# Substitutions in an antibody Fv directed at ribosomal protein L14E

The target was ribosomal protein L14E from Butyrivibrio.

Target sequence: MADIKKGSICRSLAGHDKGTYYIIVETGNVIKVSDGKYRPLSNPKVKNLKHLEIVDYEDKEIIRMIENNRLQNENIKYSIKKYLAHLDK

Starting Fv, numbered sequentially along each chain: VH: EVQLVESGGGLVQPGGSLRLSCAASGFTISNYAMHWVRQAPGKGLEWVASIWADDNETYYADSVKGRFTISADTSKNTAYLQMNSLRAEDTAVYYCARSLVAYPSGAFAYWGQGTLVTVSS VL: DIQMTQSPSSLSASVGDRVTITCRASQSIGYSLAWYQQKPGKAPKLLIYSAGKLQSGVPSRFSGSRSGTDFTLTISSLQPEDFATYYCQQKWGLDDITFGQGTKVEIK

A model of the two together, with the target as the first chain:
Amino acid sequence: MADIKKGSICRSLAGHDKGTYYIIVETGNVIKVSDGKYRPLSNPKVKNLKHLEIVDYEDKEIIRMIENNRLQNENIKYSIKKYLAHLDK
Amino acid sequence: EVQLVESGGGLVQPGGSLRLSCAASGFTISNYAMHWVRQAPGKGLEWVASIWADDNETYYADSVKGRFTISADTSKNTAYLQMNSLRAEDTAVYYCARSLVAYPSGAFAYWGQGTLVTVSS
Amino acid sequence: DIQMTQSPSSLSASVGDRVTITCRASQSIGYSLAWYQQKPGKAPKLLIYSAGKLQSGVPSRFSGSRSGTDFTLTISSLQPEDFATYYCQQKWGLDDITFGQGTKVEIK
Repeated sequence: MADIKKGSICRSLAGHDKGTYYIIVETGNVIKVSDGKYRPLSNPKVKNLKHLEIVDYEDKEIIRMIENNRLQNENIKYSIKKYLAHLDK
Repeated sequence: EVQLVESGGGLVQPGGSLRLSCAASGFTISNYAMHWVRQAPGKGLEWVASIWADDNETYYADSVKGRFTISADTSKNTAYLQMNSLRAEDTAVYYCARSLVAYPSGAFAYWGQGTLVTVSS
Repeated sequence: DIQMTQSPSSLSASVGDRVTITCRASQSIGYSLAWYQQKPGKAPKLLIYSAGKLQSGVPSRFSGSRSGTDFTLTISSLQPEDFATYYCQQKWGLDDITFGQGTKVEIK
């Protein structure tokens, strides 16, 4: 349904990191994800698309930072934190 | 256009075995996750097993692990459920279902008519 | 292990009534929830996916919403063909799929 694109929030569906939220930071031949914390931009995690649920929740600031090559770990952590706070309301 | 047709249900004694088939048409099963969901008489729905037919990645409910095996034959566009060591509590209508999209969306969009399995002495 | 507690177990309503059915998840599941309708002797039919997205071909009188771990299916104006049992379903993980116990809707 949703196209796979950089900047999307996703959640792991399998493995020891099941339930963990990430931002997609690389697409194409391999999908790489980062939480800006345990898997920072310098060491993103390779994930199988079948093991990800793409969240229908857009953070336009993250997308702009990717387009401008300005994305940093703190931006990822904040975006995920903002989404998790949205889930609590 | 999309159709799922289950077969192979019937009466079996406890400890017995049965193999269910789910023949798919209108799509290629190697592009989707296929699922079995059962419903005991007068009861609710219970997920049983799932398979990704392209690489045979499988998942099972705890209640059936070690006893049931889900499989797929992409050349026949058919999924199967091999049920061994059957118990009375396995009595149910067994539905075959397909995921909404090729990668997980959390929903089962297409269902077969179901096939009844009765485990009784 | 995620439990889905669905309420009420059954209800009776008149044609035209607004009907609300709820499911509560035992933990956060985000928006990973679907609603199904099942008529006697028939397979379930998908109504709502991703908590609030209407499946193609489903009448617009059906809607879904989320508040925390509480999920609601609403039928805005009950029709005679809506007599059925309704189930919620979560998919937190590929090996973690659970249905609610169902809500039977009777129309008089």

All structures and effects on binding were computed rather than measured.

## Round 1: light K91E

When light K91E was introduced into the starting design, the initial template, predicted binding was weakened. Lysine and glutamate alike only grazed target R11 and L13 from this CDR-L3 position, so local contacts did not explain the result. A backbone hydrogen bond between light G68 and target K89 disappeared, suggesting that the charge reversal acted indirectly.

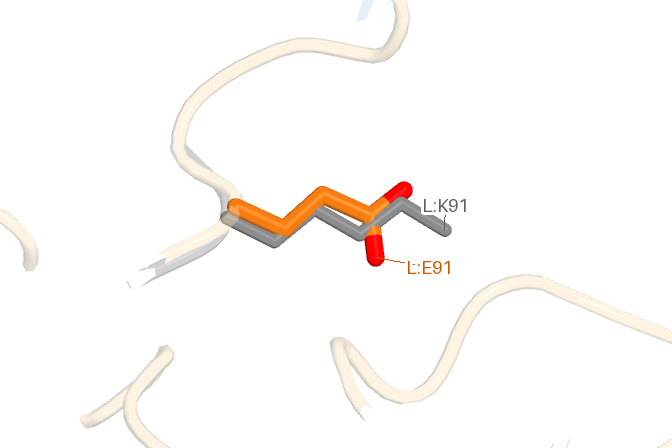
Light K91E, with the old side chain in gray and the new in orange; target residues, otherwise blue, are too distant to be drawn. Only one of the repeated predictions is pictured each time, with dashes for its possible hydrogen bonds; the text counts only contacts that most of the models share.

## Round 2: light W92N

Light W92N, within CDR-L3, strongly disfavored modelled binding. The tryptophan had rested against target R11 and G19 while its backbone hydrogen-bonded to R11. Asparagine kept the backbone bond and added a hydrogen bond to R11, but lost the packing. A small polar group apparently could not replace the broad indole ring, a surface well suited to lying against arginine.

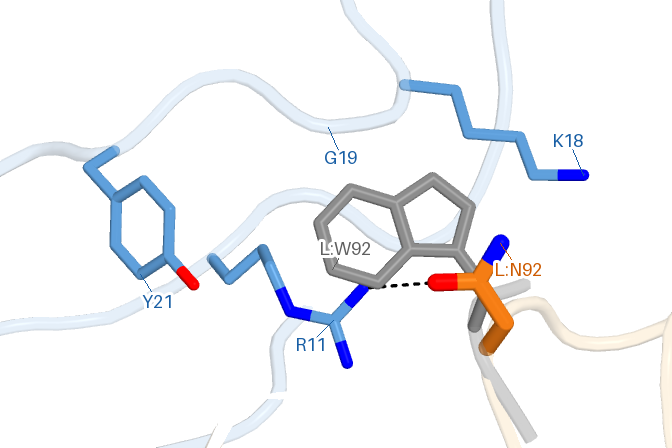
Light W92N beside target R11, K18, G19 and Y21.

## Round 3: light G30Y/L94Q

Once light G30Y/L94Q was in the sequence, predicted affinity was much lower. Light G30, in CDR-L1, had lain at the fringe of target Y21 and L87, while light L94, in CDR-L3, had engaged target L13 through nonpolar packing and a backbone hydrogen bond. The variant could not be placed reliably on the target. Crowding by tyrosine or loss of the leucine pairing could have been responsible.

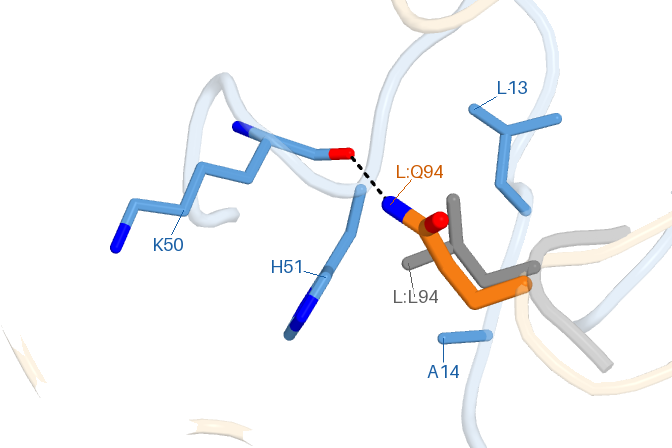
Light L94Q with target L13, A14, K50 and H51.

## Round 4: light Y31N/W92Y

Introducing light Y31N/W92Y into the template weakened computed binding. Light Y31, in CDR-L1, had hydrogen-bonded to target H86 and lain against both H86 and L87 on a helix, whereas the shorter asparagine scarcely reached L87. Light Y92 retained the tryptophan's contacts with target R11 and G19, but the bond from light G68 to target K89 was lost. The diminished helix contact was a plausible cause, although this round could not separate the substitutions.

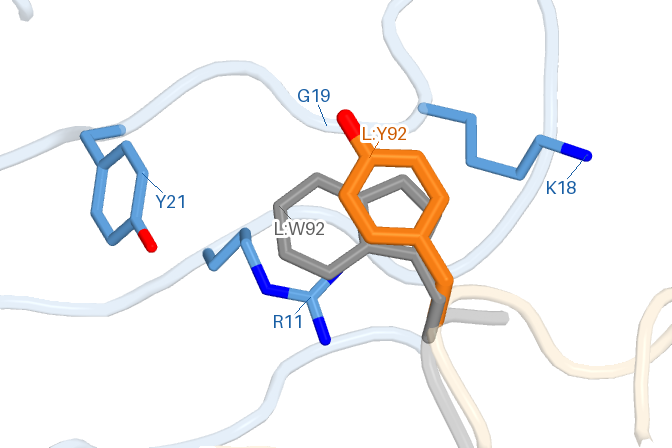
Light W92Y near target R11, K18, G19 and Y21.

## Round 5: light W92Y

Light W92Y alone was predicted to disfavor binding. Tyrosine preserved the backbone hydrogen bond and packing with target R11, but here no longer reached G19. The penalty was milder than with asparagine, suggesting that a smaller aromatic ring supplied part of what the indole offered. It also meant that the previous loss could not simply be assigned to light Y31N.

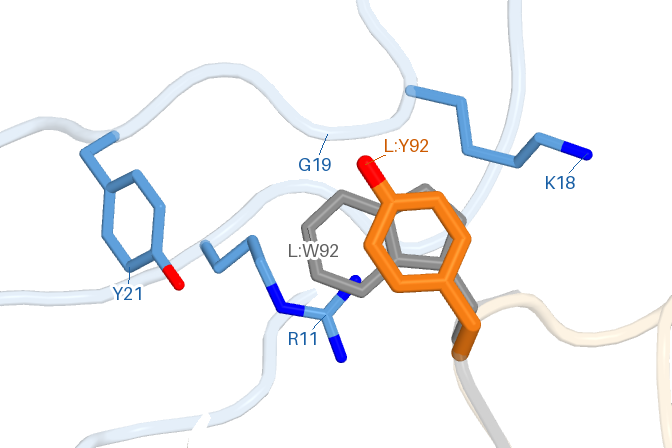
Light W92Y with target R11, K18, G19 and Y21.

## Round 6: light D95Y

With light D95Y in the sequence, expected affinity was lower. The CDR-L3 aspartate had formed a salt bridge with target K18, whereas the neutral tyrosine found no lasting partner. Light G68 also lost its bond to target K89. New packing of heavy Y103 against target A2, and of light L94 against target H51, apparently did not make up for the missing charge pair.

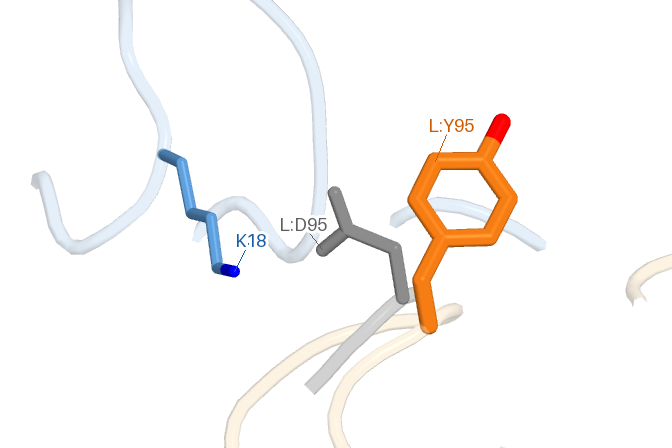
Light D95Y beside target K18.

## Round 7: light K53Y

When light K53Y was placed in the template, predicted binding was weakened. The CDR-L2 lysine had lain against target D56 and formed a salt bridge with it. Tyrosine stayed in contact and offered a hydrogen bond instead, which implied that this acidic site was better served by a positive charge than by a neutral donor.

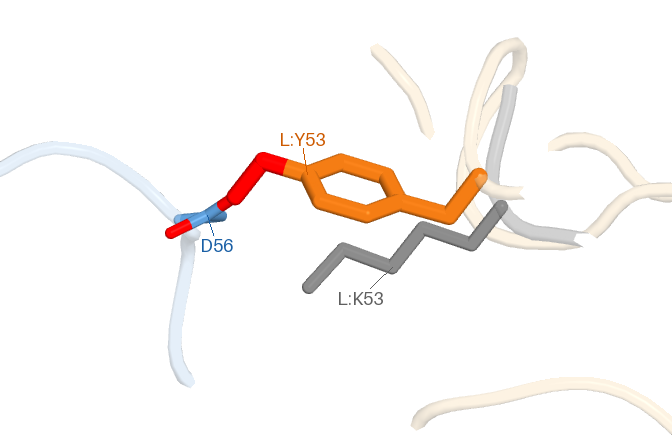
Light K53Y beside target D56.

## Round 8: heavy Y103A/light Y31K

Heavy Y103A/light Y31K, within CDR-H3 and CDR-L1, disfavored modelled binding. Heavy Y103 had hydrogen-bonded to the backbone of target A2 and covered the nonpolar I4 and L49, while alanine made no persistent contact. Lysine at light 31 still met target L87 but gave up H86. Each change removed an aromatic ring and its hydroxyl, and either could have contributed.

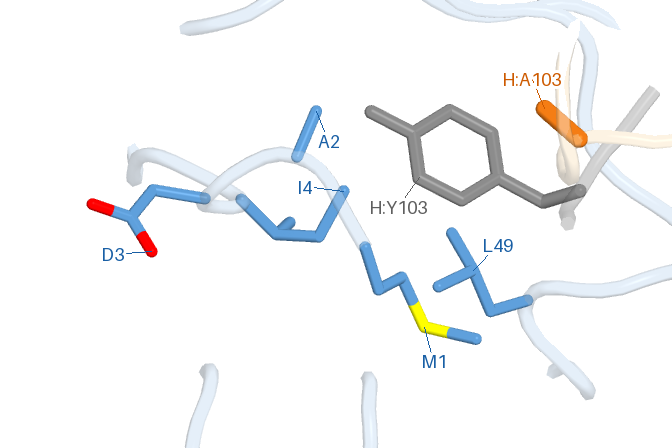
Heavy Y103A with target M1, A2, D3, I4 and L49.

## Round 9: heavy W52F/light W92Y

Once heavy W52F/light W92Y was in place, predicted affinity was essentially unchanged, and the template was retained. Phenylalanine in CDR-H2 lay against target K50 as tryptophan had, and light Y92 maintained the contacts with target R11 and G19. Because light W92Y alone had been unfavorable, heavy W52F may have offset its cost, although the contacts did not show how.

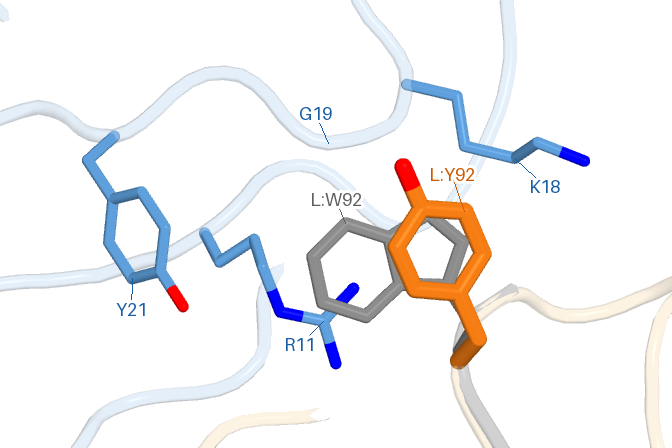
Light W92Y alongside target R11, K18, G19 and Y21.

## Round 10: heavy D55W

When heavy D55W was introduced, computed binding was greatly weakened. The CDR-H2 aspartate had joined heavy D54 in salt-bridging target K50. Tryptophan could only lean against that lysine, and heavy E57 lost its packing with target H51. The target loop seemed to need charge complementarity here, and the added bulk may also have disturbed the neighboring fit.

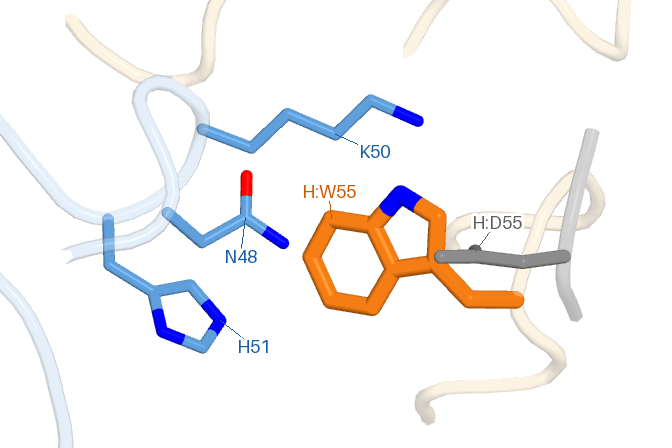
Heavy D55W with target N48, K50 and H51.

## Round 11: light W92F/L94A

Light W92F/L94A, within CDR-L3, was predicted to disfavor binding strongly. The original side chains had covered target R11, G19 and L13, and no dependable bound arrangement emerged for the variant. Shrinking both probably removed too much packing surface, though their separate shares remained unknown.

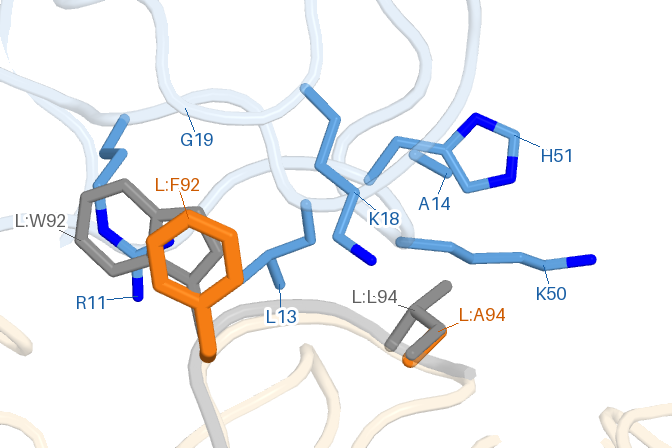
Light W92F/L94A amid target residues including R11, L13, K18 and G19.

## Round 12: light W92E

With light W92E in the sequence, expected affinity was far lower. The modelled complex was too uncertain to show what replaced the tryptophan's contacts with target R11 and G19. Glutamate might in principle have paired with the arginine, but this result, like that for asparagine, pointed to a need for aromatic surface.

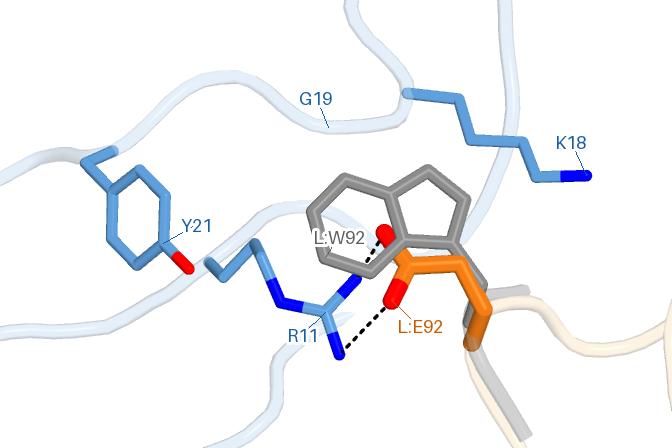
Light W92E near target R11, K18, G19 and Y21.

## Round 13: heavy W52F/light G93W

When heavy W52F/light G93W was introduced, predicted binding was improved, and the variant became the template. Heavy F52 preserved the contact with target K50. In CDR-L3, glycine had only skirted target L13 and K18, whereas tryptophan settled against both and against G19. In exchange, light W92 left target G19, light S32 lost its hydrogen bond to target R11, and light L94 lost its backbone bond to target L13. The added packing may have outweighed these losses, but heavy W52F could also have supplied the gain, as round 9 suggested.

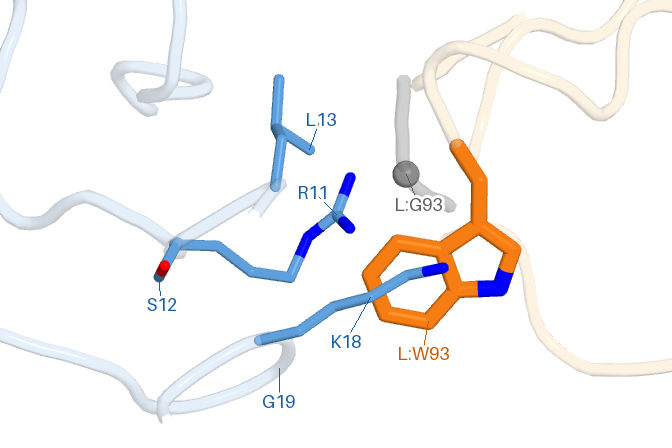
Light G93W with target R11, S12, L13, K18 and G19.

## Round 14: heavy P104T

Heavy P104T, within CDR-H3, had a neutral influence on modelled binding and was not carried forward. In the new template, proline made only glancing contact with target E53 and I54. Threonine rested against target L49, and heavy Y103 gained a backbone hydrogen bond with target K50. These additions brought no clear benefit, perhaps because the loop gave up the rigidity of proline.

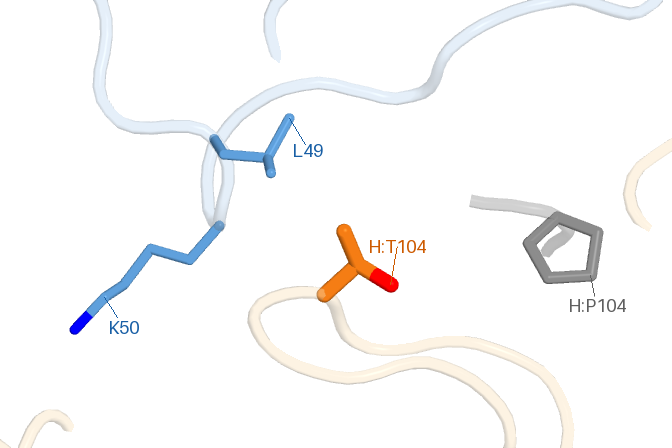
Heavy P104T beside target L49 and K50, with the old binder superimposed on the new pose.

## Round 15: heavy S105T/light W93S

Once heavy S105T/light W93S was in the sequence, predicted affinity was about the same, so the template stood. Heavy 105, in CDR-H3, remained peripheral, brushing target E53 as serine and L13 as threonine. Serine at light 93 kept only the contact with target K18, yet the interactions of light S32, W92 and L94 lost in round 13 returned. Their recovery may have balanced the lost tryptophan packing, although neither substitution was tested alone.

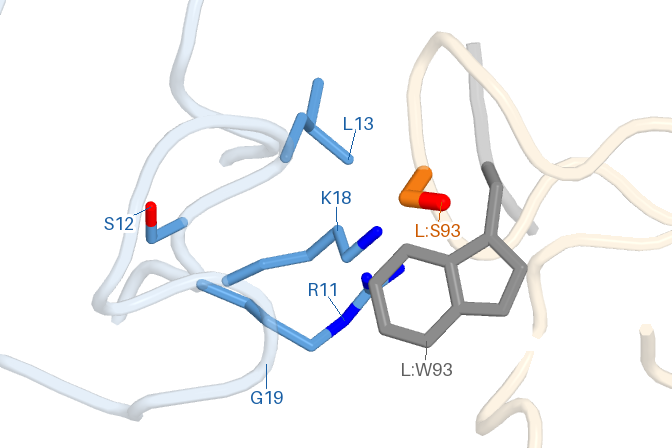
Light W93S with target R11, S12, L13, K18 and G19.

## Round 16: light W93A

Introducing light W93A improved computed binding, and this variant, still carrying heavy F52, became the template. Alanine relinquished target L13 and G19 but stayed against K18. Light S32 again hydrogen-bonded to target R11, light W92 regained target G19, and light L94 recovered its backbone bond with target L13. A methyl group thus seemed sufficient to reach the lysine without displacing its neighbors. Serine had restored the same contacts without a gain, possibly because of its polarity or the accompanying heavy S105T.

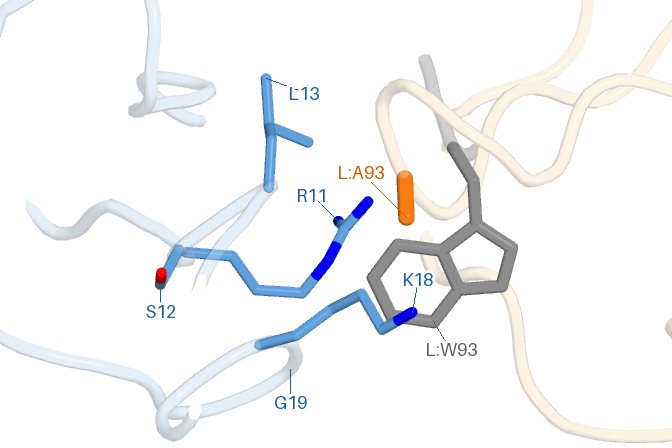
Light W93A with target R11, S12, L13, K18 and G19.

## Round 17: heavy P104F/light K53E

Heavy P104F/light K53E, within CDR-H3 and CDR-L2, disfavored predicted binding and was not retained. Proline in this template lay against target L13 and K50, while phenylalanine instead met target M1, E53 and I54. Glutamate at light 53 lost both the packing and the salt bridge with target D56. Repulsion between like charges would agree with round 7, but the altered CDR-H3 packing may also have mattered.

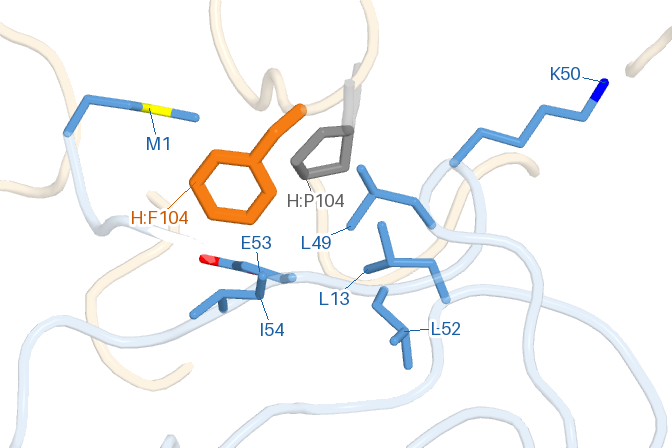
Heavy P104F amid target residues including M1, L13, K50, E53 and I54.

## The resulting design and the preferences of the target

The best design overall came from round 16 and differed from the start by heavy W52F/light G93A. It was predicted to bind better than the starting Fv, and its interface was modelled with moderate confidence.

Final sequence: VH: EVQLVESGGGLVQPGGSLRLSCAASGFTISNYAMHWVRQAPGKGLEWVASIFADDNETYYADSVKGRFTISADTSKNTAYLQMNSLRAEDTAVYYCARSLVAYPSGAFAYWGQGTLVTVSS VL: DIQMTQSPSSLSASVGDRVTITCRASQSIGYSLAWYQQKPGKAPKLLIYSAGKLQSGVPSRFSGSRSGTDFTLTISSLQPEDFATYYCQQKWALDDITFGQGTKVEIK

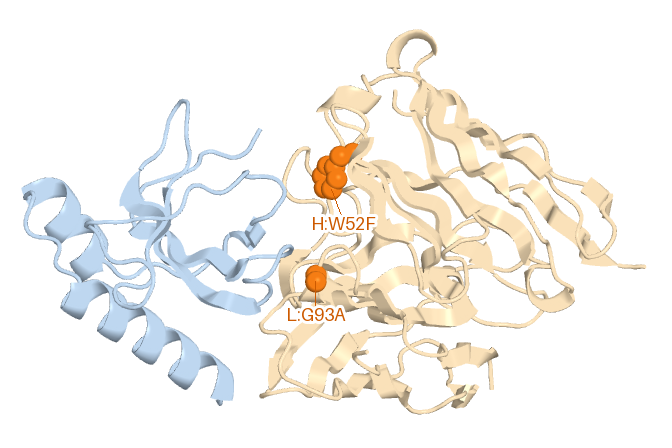
The final complex, with the target in pale blue, the binder in pale orange and the side chains of heavy W52F/light G93A as orange spheres.

The predictions favored a CDR-L3 fitted closely to target R11, L13, K18 and G19. Tryptophan was preferred at light 92, where tyrosine alone carried a cost and asparagine or glutamate a large one. At light 93, alanine was preferred to tryptophan, apparently because it left neighboring contacts intact. The results also supported keeping leucine at light 94 against target L13, tyrosine at light 31 against target H86 and L87, and tyrosine at heavy 103 against target L49, although these positions were changed only in combinations.

Around this packing, the predictions favored complementary charges: aspartate at heavy 55 for target K50, aspartate at light 95 for target K18, and lysine at light 53 for target D56. Phenylalanine at heavy 52 sufficed to flank target K50 and may have suited it better than tryptophan. The changes to avoid, on this computed evidence, were trading those salt bridges for aromatic bulk, reversing the charge at light 91 or probably light 53, and stripping aromatic surface from light 92.